Refining a nanobody against a Y3-like domain protein

The target is a glycan binding protein Y3-like domain-containing protein from Sordariomycetes: MRSFACLLAGLTLVLGKCHTSGAEWATQRTFALTKAREVCELKFSINRWSAGEALGACYNLDSTKKVDLVLERISTGDDEREISVDECFDGFQKEINGCDQGGVSSYTNWKYSGDANAGQCNADN

The starting binder is a nanobody of 125 residues: QVQLVESGGGSVQAGGSLRLSCVASGDISSINAFGWFRQAPGKEREGVAALRRGGGITYYADSVKGRFTVSLDNAKNTVYLQMNSLKPEDTALYYCAAGRNPFWSPRRESYYDYWGQGTQVTVSA

Here is the predicted structure of the unmutated complex.
């Protein structure tokens, strides 16, 4: 029972990868999670998403690190979709909490990228 | 003020390759993302590829994935679009675009503040 469920869930839920290069969250993981919820509330959840649309954001985490957050609608169709703040955040928190350098995972409708990188975002906000 | 000048367009047979260049000048320190858009006769302009500055993050329209590669040479302030395995349906006027917005999208023109005049790509059967 569990091995069959794990195999099926692993194939559909494990179509993601942790990054193996770049910066680590280290002490900034909680701050990255704060920014993930922020972008979900302010931008991603209020957007109406056509098939294939992607939006990204960059936030400085400290003087040496930044986070790149990208959401993409990967389901097909002529419809527009919305994503709730909770679903949006849950997708990003899995990449941030589950991967020390961030990661990328695809689900039925959405692809999430949460990536820790060295340096600063190119524009100060 | 930022200026974008595209070059490298031309005519090529199907299956061929071209590399487009876009030289950015002016106040380029404020640019967060670059994009390539194209417009075929009688069609709406569509996003082809996007690159977020400083992070190596790239996005492609499904119709060009695996064939086109966007890149940035920061030393020359030049964005490239390498186009391989060209098809007649790739025939279009190709535009370089640049945006100061901390959010970016490969498809949404409103995220881009500056535009080049375009370079023609023609792919014959």
């Amino acid at each position: 029972m569990r091995s069959f469920a794990c195999l099926l869930a692993g194939l559909t839920l494990v179509l993601g990868k942790c990054h193996t290069s770049g910066a680590e969250w280290a002490t900034q993981r909680t701050f990255a999670l704060t920014k993930a919820r922020e972008v979900c509330e302010l931008k991603f959840s209020i957007n109406r998403w056509s098939a294939g649309e992607a939006l990204g954001a960059c936030y400085n985490l400290d003087s040496t690190k930044k986070v790149d957050l990208v959401l993409e609608r990967i389901s097909t169709g002529d419809d527009e979709r919305e994503i709730s703040v909770d679903e949006c955040f849950d997708g990003f928190q899995k990449e941030i909490n589950g991967c020390d350098q961030g990661g990328v995972s695809s689900y039925t409708n959405w692809k999430y990228s949460g990536d820790a990188n060295a340096g600063q975002c190119n524009a100060d906000n | 003020q930022v200026q974008l000048v595209e070059s490298g367009g031309g005519s090529v047979q199907a299956g061929g390759s071209l590399r487009l260049s876009c030289v950015a000048s002016g106040d380029i320190s404020s640019i967060n993302a670059f994009g390539w858009f194209r417009q075929a006769p009688g069609k709406e302009r569509e996003g082809v590829a996007a690159l977020r500055r400083g992070g190596g993050i790239t996005y492609y329209a499904d119709s060009v994935k695996g064939r086109f590669t966007v890149s940035l040479d920061n030393a020359k302030n030049t964005v490239y679009l390498q186009m391989n395995s060209l098809k007649p349906e790739d025939t279009a006027l190709y535009y370089c675009a640049a945006g100061r917005n901390p959010f970016w999208s490969p498809r949404r023109e409103s995220y881009y503040d500056y535009w080049g005049q375009g370079t023609q790509v023609t792919v014959s059967a």

The site centers on the target strand from G52 to C58, with helix residue K43, strand residue V70, and the loops around N47 and N122 nearby. The binder's CDR3 loop lies along the central strand, its W104 making a backbone hydrogen bond with target G56. Numbering is sequential along each chain and follows no antibody scheme.

All structures and binding outcomes here are computer predictions, not measurements. Each mutant is built from, and compared with, the best design so far, called the incumbent.

1. Consider P102R with R107D, both in CDR3. P102 grazes target G56, A57 and C58, while R107 hydrogen-bonds to the backbone of target A51 and rests on G52. Does the pair raise, lower, or preserve binding? Prediction: lowers it. The mutant has no reliable placement on the target. An aspartate near target E53 may be repelled, though either replacement could be responsible.

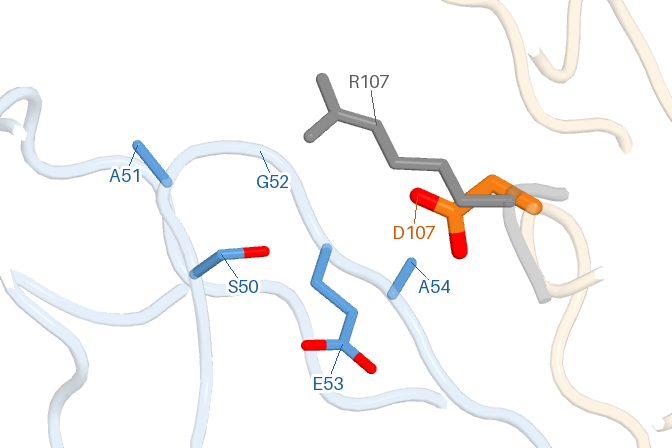
R107D is overlaid on the earlier pose near target S50 to A54, with the old side chain gray, the new one orange and target residues blue. Throughout, dashed lines are the polar contacts of just the one model drawn; a bond that most other predictions lack is treated as absent in the text.

2. N32 in CDR1 lightly touches target N122, and Y111 in CDR3 brushes target K43 and L55. Briefly, what do N32L and Y111N do to binding? Prediction: they impair it greatly. No convincing complex emerges, and such faint original contacts do not explain the size of the loss.

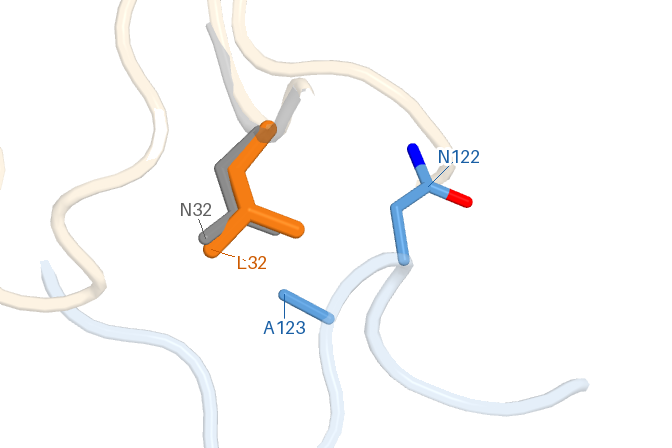
N32L is overlaid on the earlier pose beside target N122 and A123.

3. Y59 in CDR2 lies against target A54 and V70, and R107 bonds to the backbone of target A51. Would the Y59F, R107L mutant bind more weakly than the incumbent, or more strongly? Prediction: more weakly, most likely. Its position is uncertain. Phenylalanine keeps the ring, whereas leucine's side chain cannot hydrogen-bond, making R107L the likelier cause.

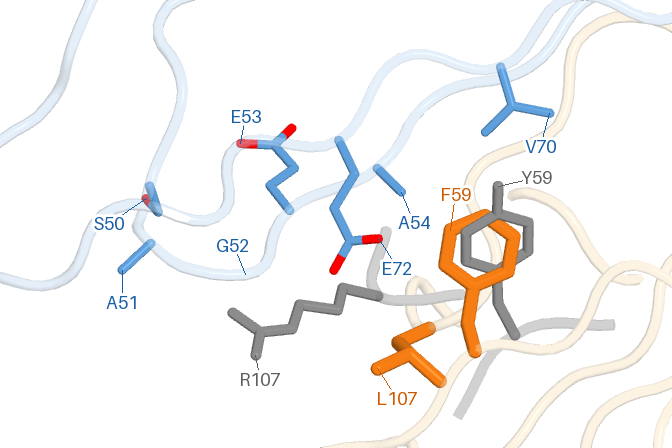
Y59F and R107L appear with target S50 to A54, V70 and E72.

4. S30 in CDR1 skims target A123, while R107 meets target A51 and G52. What is the verdict on S30T with R107L: tighter, looser, or the same binding? Prediction: looser. Again there is no dependable pose. Three mutants lacking R107 have now fallen behind, which suggests that its long, polar side chain matters.

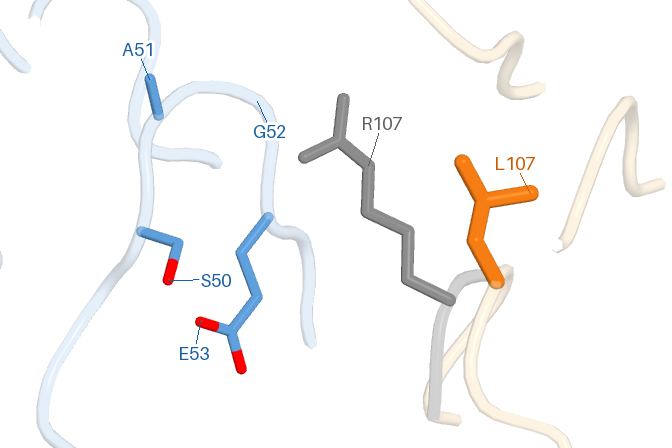
R107L is shown beside target S50 to E53.

5. Consider N32Y with P106T. N32 just reaches target N122, and P106 in CDR3 sits against target A54. Does the pair raise, lower, or preserve binding? Prediction: raises it greatly, and this mutant becomes the incumbent. Y32 lies against target C121 and N122. T106 keeps the packing with target A54 and hydrogen-bonds to its backbone through both main chain and side chain. Binder W104 also gains contact with target A54, L55 and V70. Proline has no backbone NH to donate, so threonine plausibly extends the pairing with the target strand, while tyrosine covers more of the loop. Their shares of the gain cannot be separated.

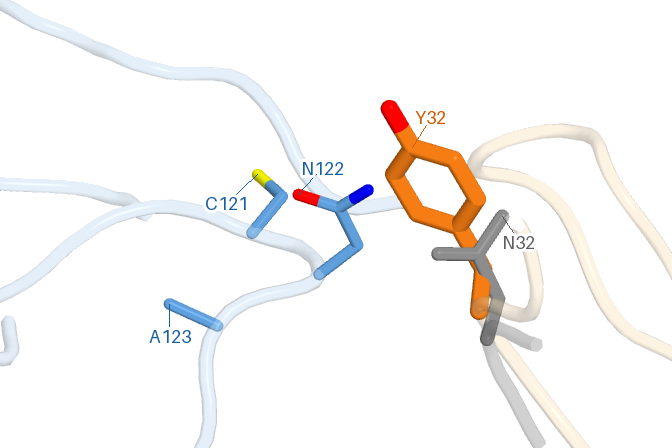
N32Y is shown with target C121, N122 and A123.

6. R53 in CDR2 forms a salt bridge with target D124, and T106 bonds to target A54. In short, how do R53L and T106P affect binding? Prediction: they impair it severely. The mutant cannot be placed with confidence. Restoring proline removes both the NH and the hydroxyl of T106, a likely cost, although R53L may contribute.

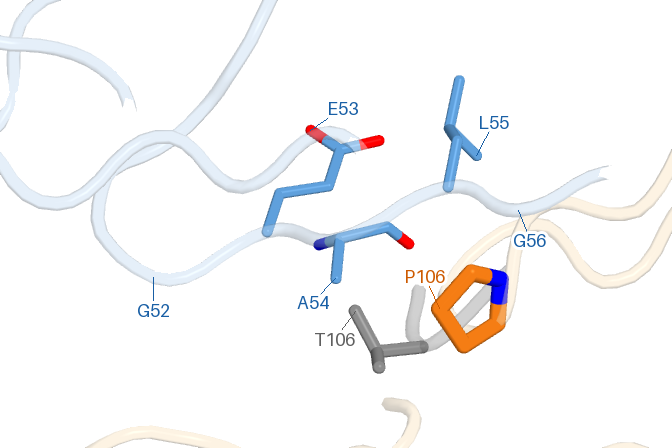
T106P is overlaid on the earlier pose along target G52 to G56.

7. In CDR3, F103 nestles against target K43 and A57, while S105 skirts target E53, A54 and L55. Would F103W with S105R make binding weaker or stronger? Prediction: much weaker, most likely. No trustworthy pose results. Both side chains grow, and they may crowd the stretch where the two backbones pair.

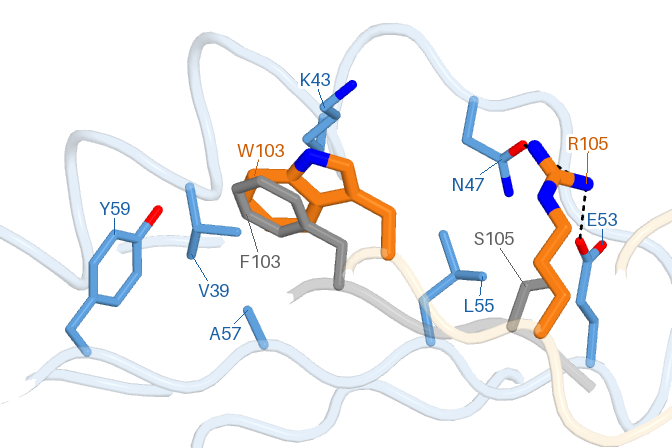
F103W and S105R appear with target residues including V39, K43, E53, L55 and A57.

8. G55 in CDR2 has no lasting target contact, and F103 rests on target K43 and A57. Your verdict on G55N with F103M: tighter, looser, or the same? Prediction: tighter, and both replacements join the incumbent. M103 keeps the same partners, and N55 makes no steady contact. Elsewhere, binder R52 trades its salt bridge with target D68 for a hydrogen bond to the backbone of target N125. Binder R53 and D62 reach target A123 and A51 respectively, while binder Y32 leaves target C121. Flexible methionine may fit better between helix and strand, but an indirect effect of N55 is also possible.

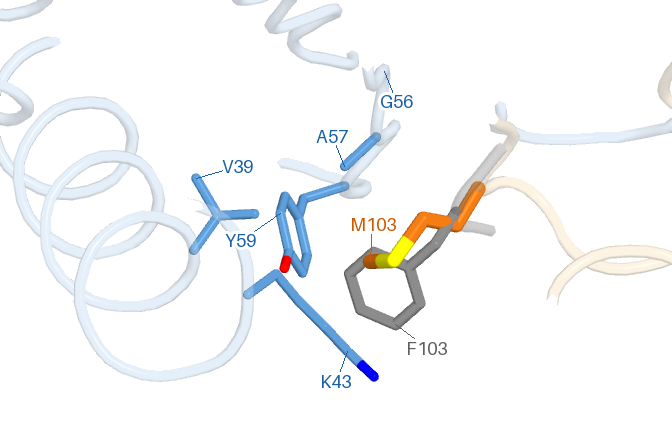
F103M is shown among target V39, K43, G56, A57 and Y59.

9. S30 grazes target A123, and G54 in CDR2 brushes target A123 to N125. Briefly, what do S30A and G54L do to binding? Prediction: they impair it greatly. A30 has no stable contact, and L54 only skims target K66 and D124. Binder R52 and R53 lose their contacts with target N125 and A123. A bulky leucine in place of glycine may disturb how CDR2 meets the target's tail.

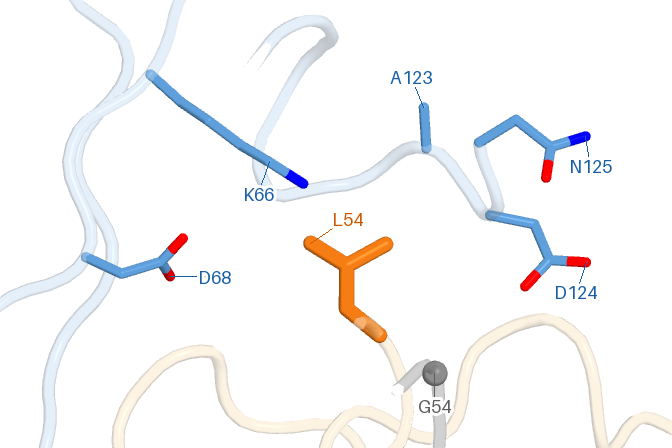
G54L appears with target K66, D68 and A123 to N125.

10. R53 touches target A123 and pairs with D124, while binder Y111 now lies against target L55. Would the R53V, Y111L mutant bind more weakly or more strongly? Prediction: far more weakly, most likely. Its placement is unresolved. Leucine may cover target L55 less well than an aromatic ring, and branched valine may disturb CDR2.

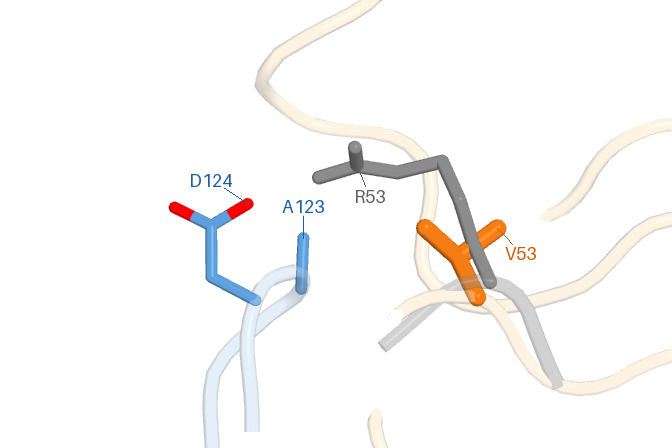
R53V is overlaid on the earlier pose near target A123 and D124.

11. In CDR1, S29 faintly contacts target A123 and D124, and Y32 rests on target N122. What is the verdict on S29L with Y32M: tighter, looser, or the same? Prediction: much looser. L29 grazes target N122, and M32 packs against target C121 and N122. Binder R52 returns from target N125 to D68, and binder R53 loses target A123. Since position 32 still makes contact, these shifts do not clearly explain so large a drop.

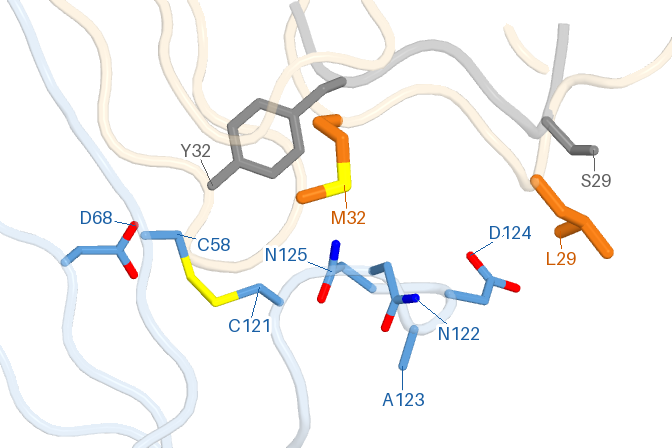
Y32M and S29L appear with target C58, D68 and C121 to N125.

12. R53 still meets target A123 and D124. R107 now hydrogen-bonds to target S50 and forms salt bridges with target E53 and E80. Consider R53K with R107L: does it raise, lower, or preserve binding? Prediction: lowers it sharply. No reliable complex is found. Lysine keeps its position's charge, so suspicion falls mainly on leucine, which offers the acidic patch nothing to pair with.

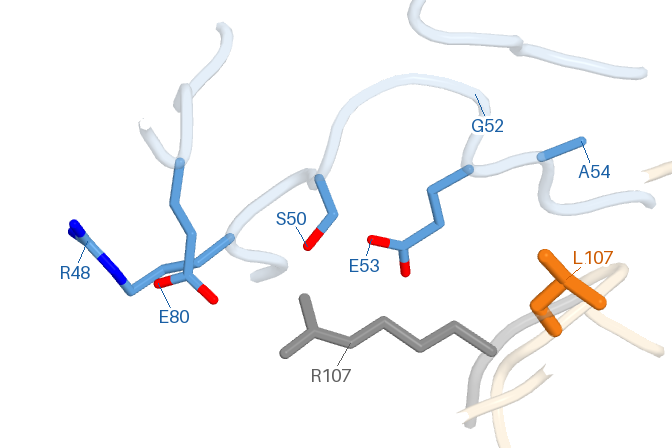
R107L is overlaid on the earlier pose near target residues including S50, E53 and E80.

13. S30 lightly touches target A123, and S105 sits against target L55. In short, how do S30F and S105F affect binding? Prediction: they impair it severely. The pose is uncertain. As with S105R, a large side chain may push CDR3 off the strand, although neither mutant tests position 105 alone.

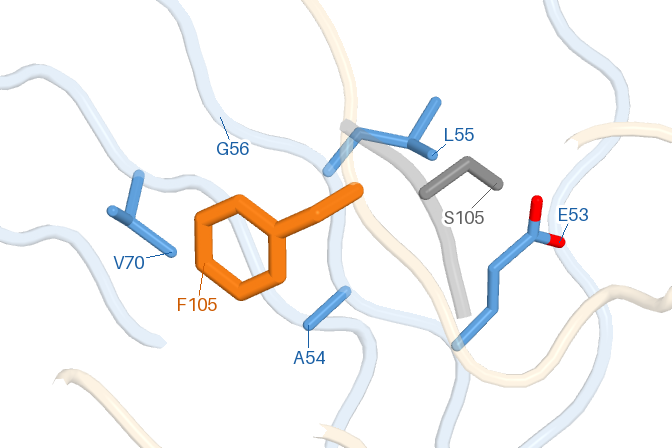
S105F is shown with target E53 to G56 and V70.

14. R53 contacts target A123 and D124, while R100 in CDR3 has no steady target partner. Would R53P with R100T make binding weaker or stronger? Prediction: stronger, most likely, and this mutant becomes the incumbent. Neither new residue holds a target contact, so the salt bridge to target D124 appears dispensable. Binder Y32 gains packing with target C58 and a hydrogen bond to the backbone of target N122, and binder Y59 shifts from target V70 to E72. Binder R52 and D62 release target N125 and A51. The benefit is probably indirect, perhaps through loop shape, and could come from either replacement.

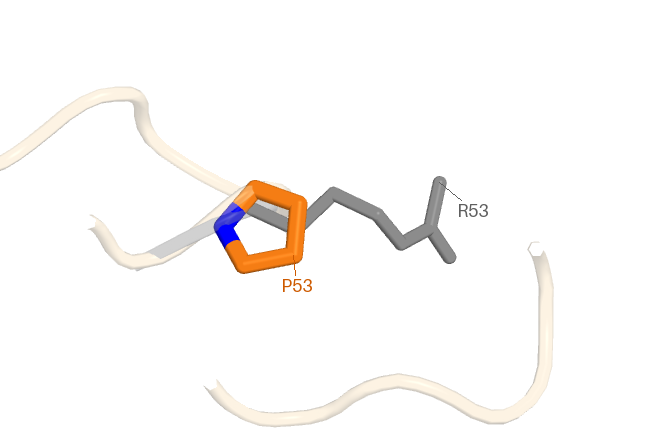
R53P is shown with the earlier binder laid onto the mutant's pose, with no target residue near enough to draw.

15. T100 has no lasting target contact, and T106 bonds to the backbone of target A54. Your verdict on T100F with T106Y: tighter, looser, or the same? Prediction: much looser. No convincing pose emerges. Tyrosine has a backbone NH but carries its hydroxyl far from the main chain, so threonine's compact shape may matter. F100 could also distort the loop.

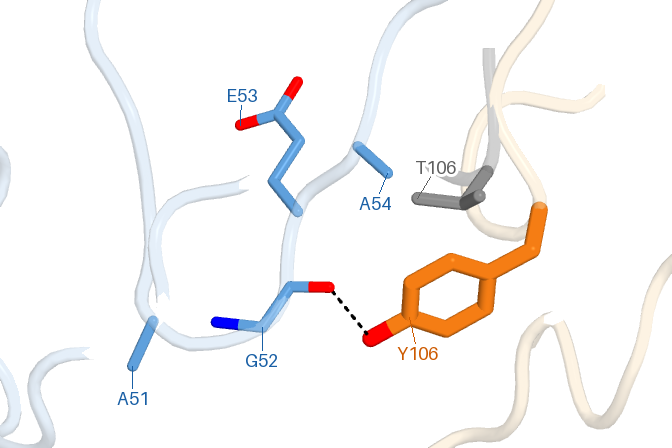
T106Y appears beside target A51 to A54.

16. Consider T106R with R107Y. T106 holds target A54, while R107 now bonds to the backbone of target A51 and lies against E53. Does the pair raise, lower, or preserve binding? Prediction: lowers it greatly. The mutant has no dependable placement. Losing the short hydroxyl and moving the charge probably undoes the hydrogen bonding at this end of the strand.

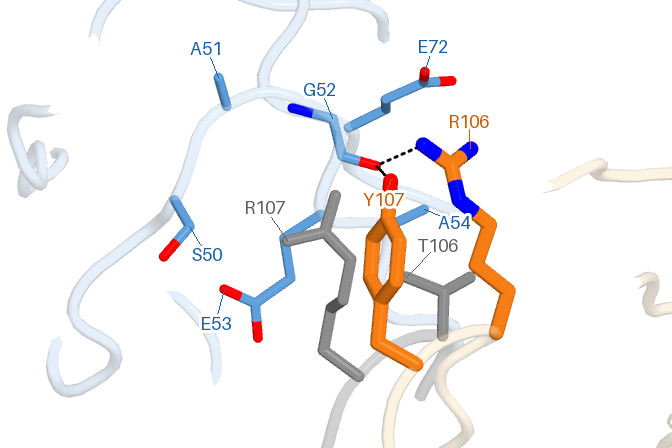
R107Y and T106R appear with target S50 to A54 and E72.

17. Y32 covers target C58 and N122 and bonds to the latter's backbone, while binder Y59 rests on target A54 and E72. Briefly, what do Y32D and Y59F do to binding? Prediction: they impair it greatly. F59 keeps the same partners. D32 touches and hydrogen-bonds to target N122 but loses C58. Binder R107 gives up its bond to target A51, and new packing by binder D62, W104 and R107 does not compensate. The missing ring at position 32 is a plausible cause, though the hydroxyl of binder Y59 may also count.

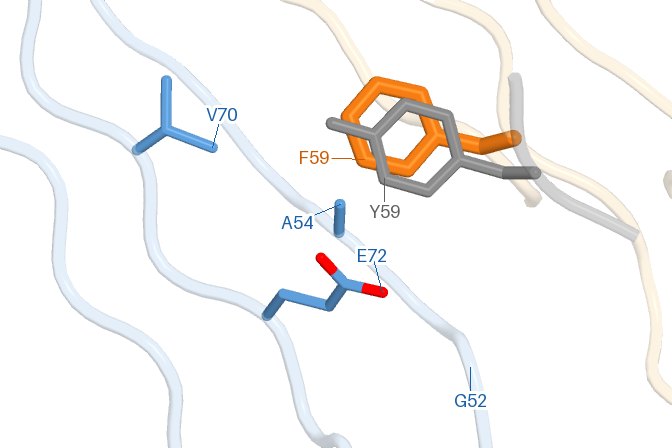
Y59F is shown with target G52, A54, V70 and E72.

The best design is mutant 14, which carries N32Y, R53P, G55N, R100T, F103M and P106T and is predicted to bind far better than the start. Its sequence is: QVQLVESGGGSVQAGGSLRLSCVASGDISSIYAFGWFRQAPGKEREGVAALRPGNGITYYADSVKGRFTVSLDNAKNTVYLQMNSLKPEDTALYYCAAGTNPMWSTRRESYYDYWGQGTQVTVSA

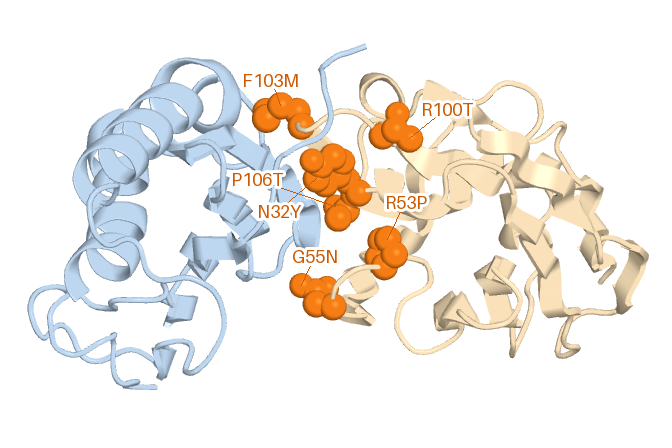
The final complex shows the target in pale blue and the binder in pale orange, with side chains that differ from the start as orange spheres.

The predictions favor a CDR3 that pairs backbone to backbone with the target's central strand, joining binder P102, W104 and T106 to target C58, G56 and A54. Along this stretch they favor flexible methionine at 103 against target K43 and A57, a small residue at 105, and a compact one with an NH and a hydroxyl at 106. Binder R107 and R108 supply hydrogen bonds and positive charge around target N47, A51 and E53. Aromatic rings complete the interface, with binder Y32 on target C58 and N122, Y59 on target A54 and E72, W104 on target V70, and Y111 on target L55.

The predictions argue against removing R107 or the rings at 32 and 111, placing proline at 106, and adding bulk at binder positions 54, 105 or 106. Because the replacements come in pairs, and W104 and R108 are never varied, each single-position preference remains an inference.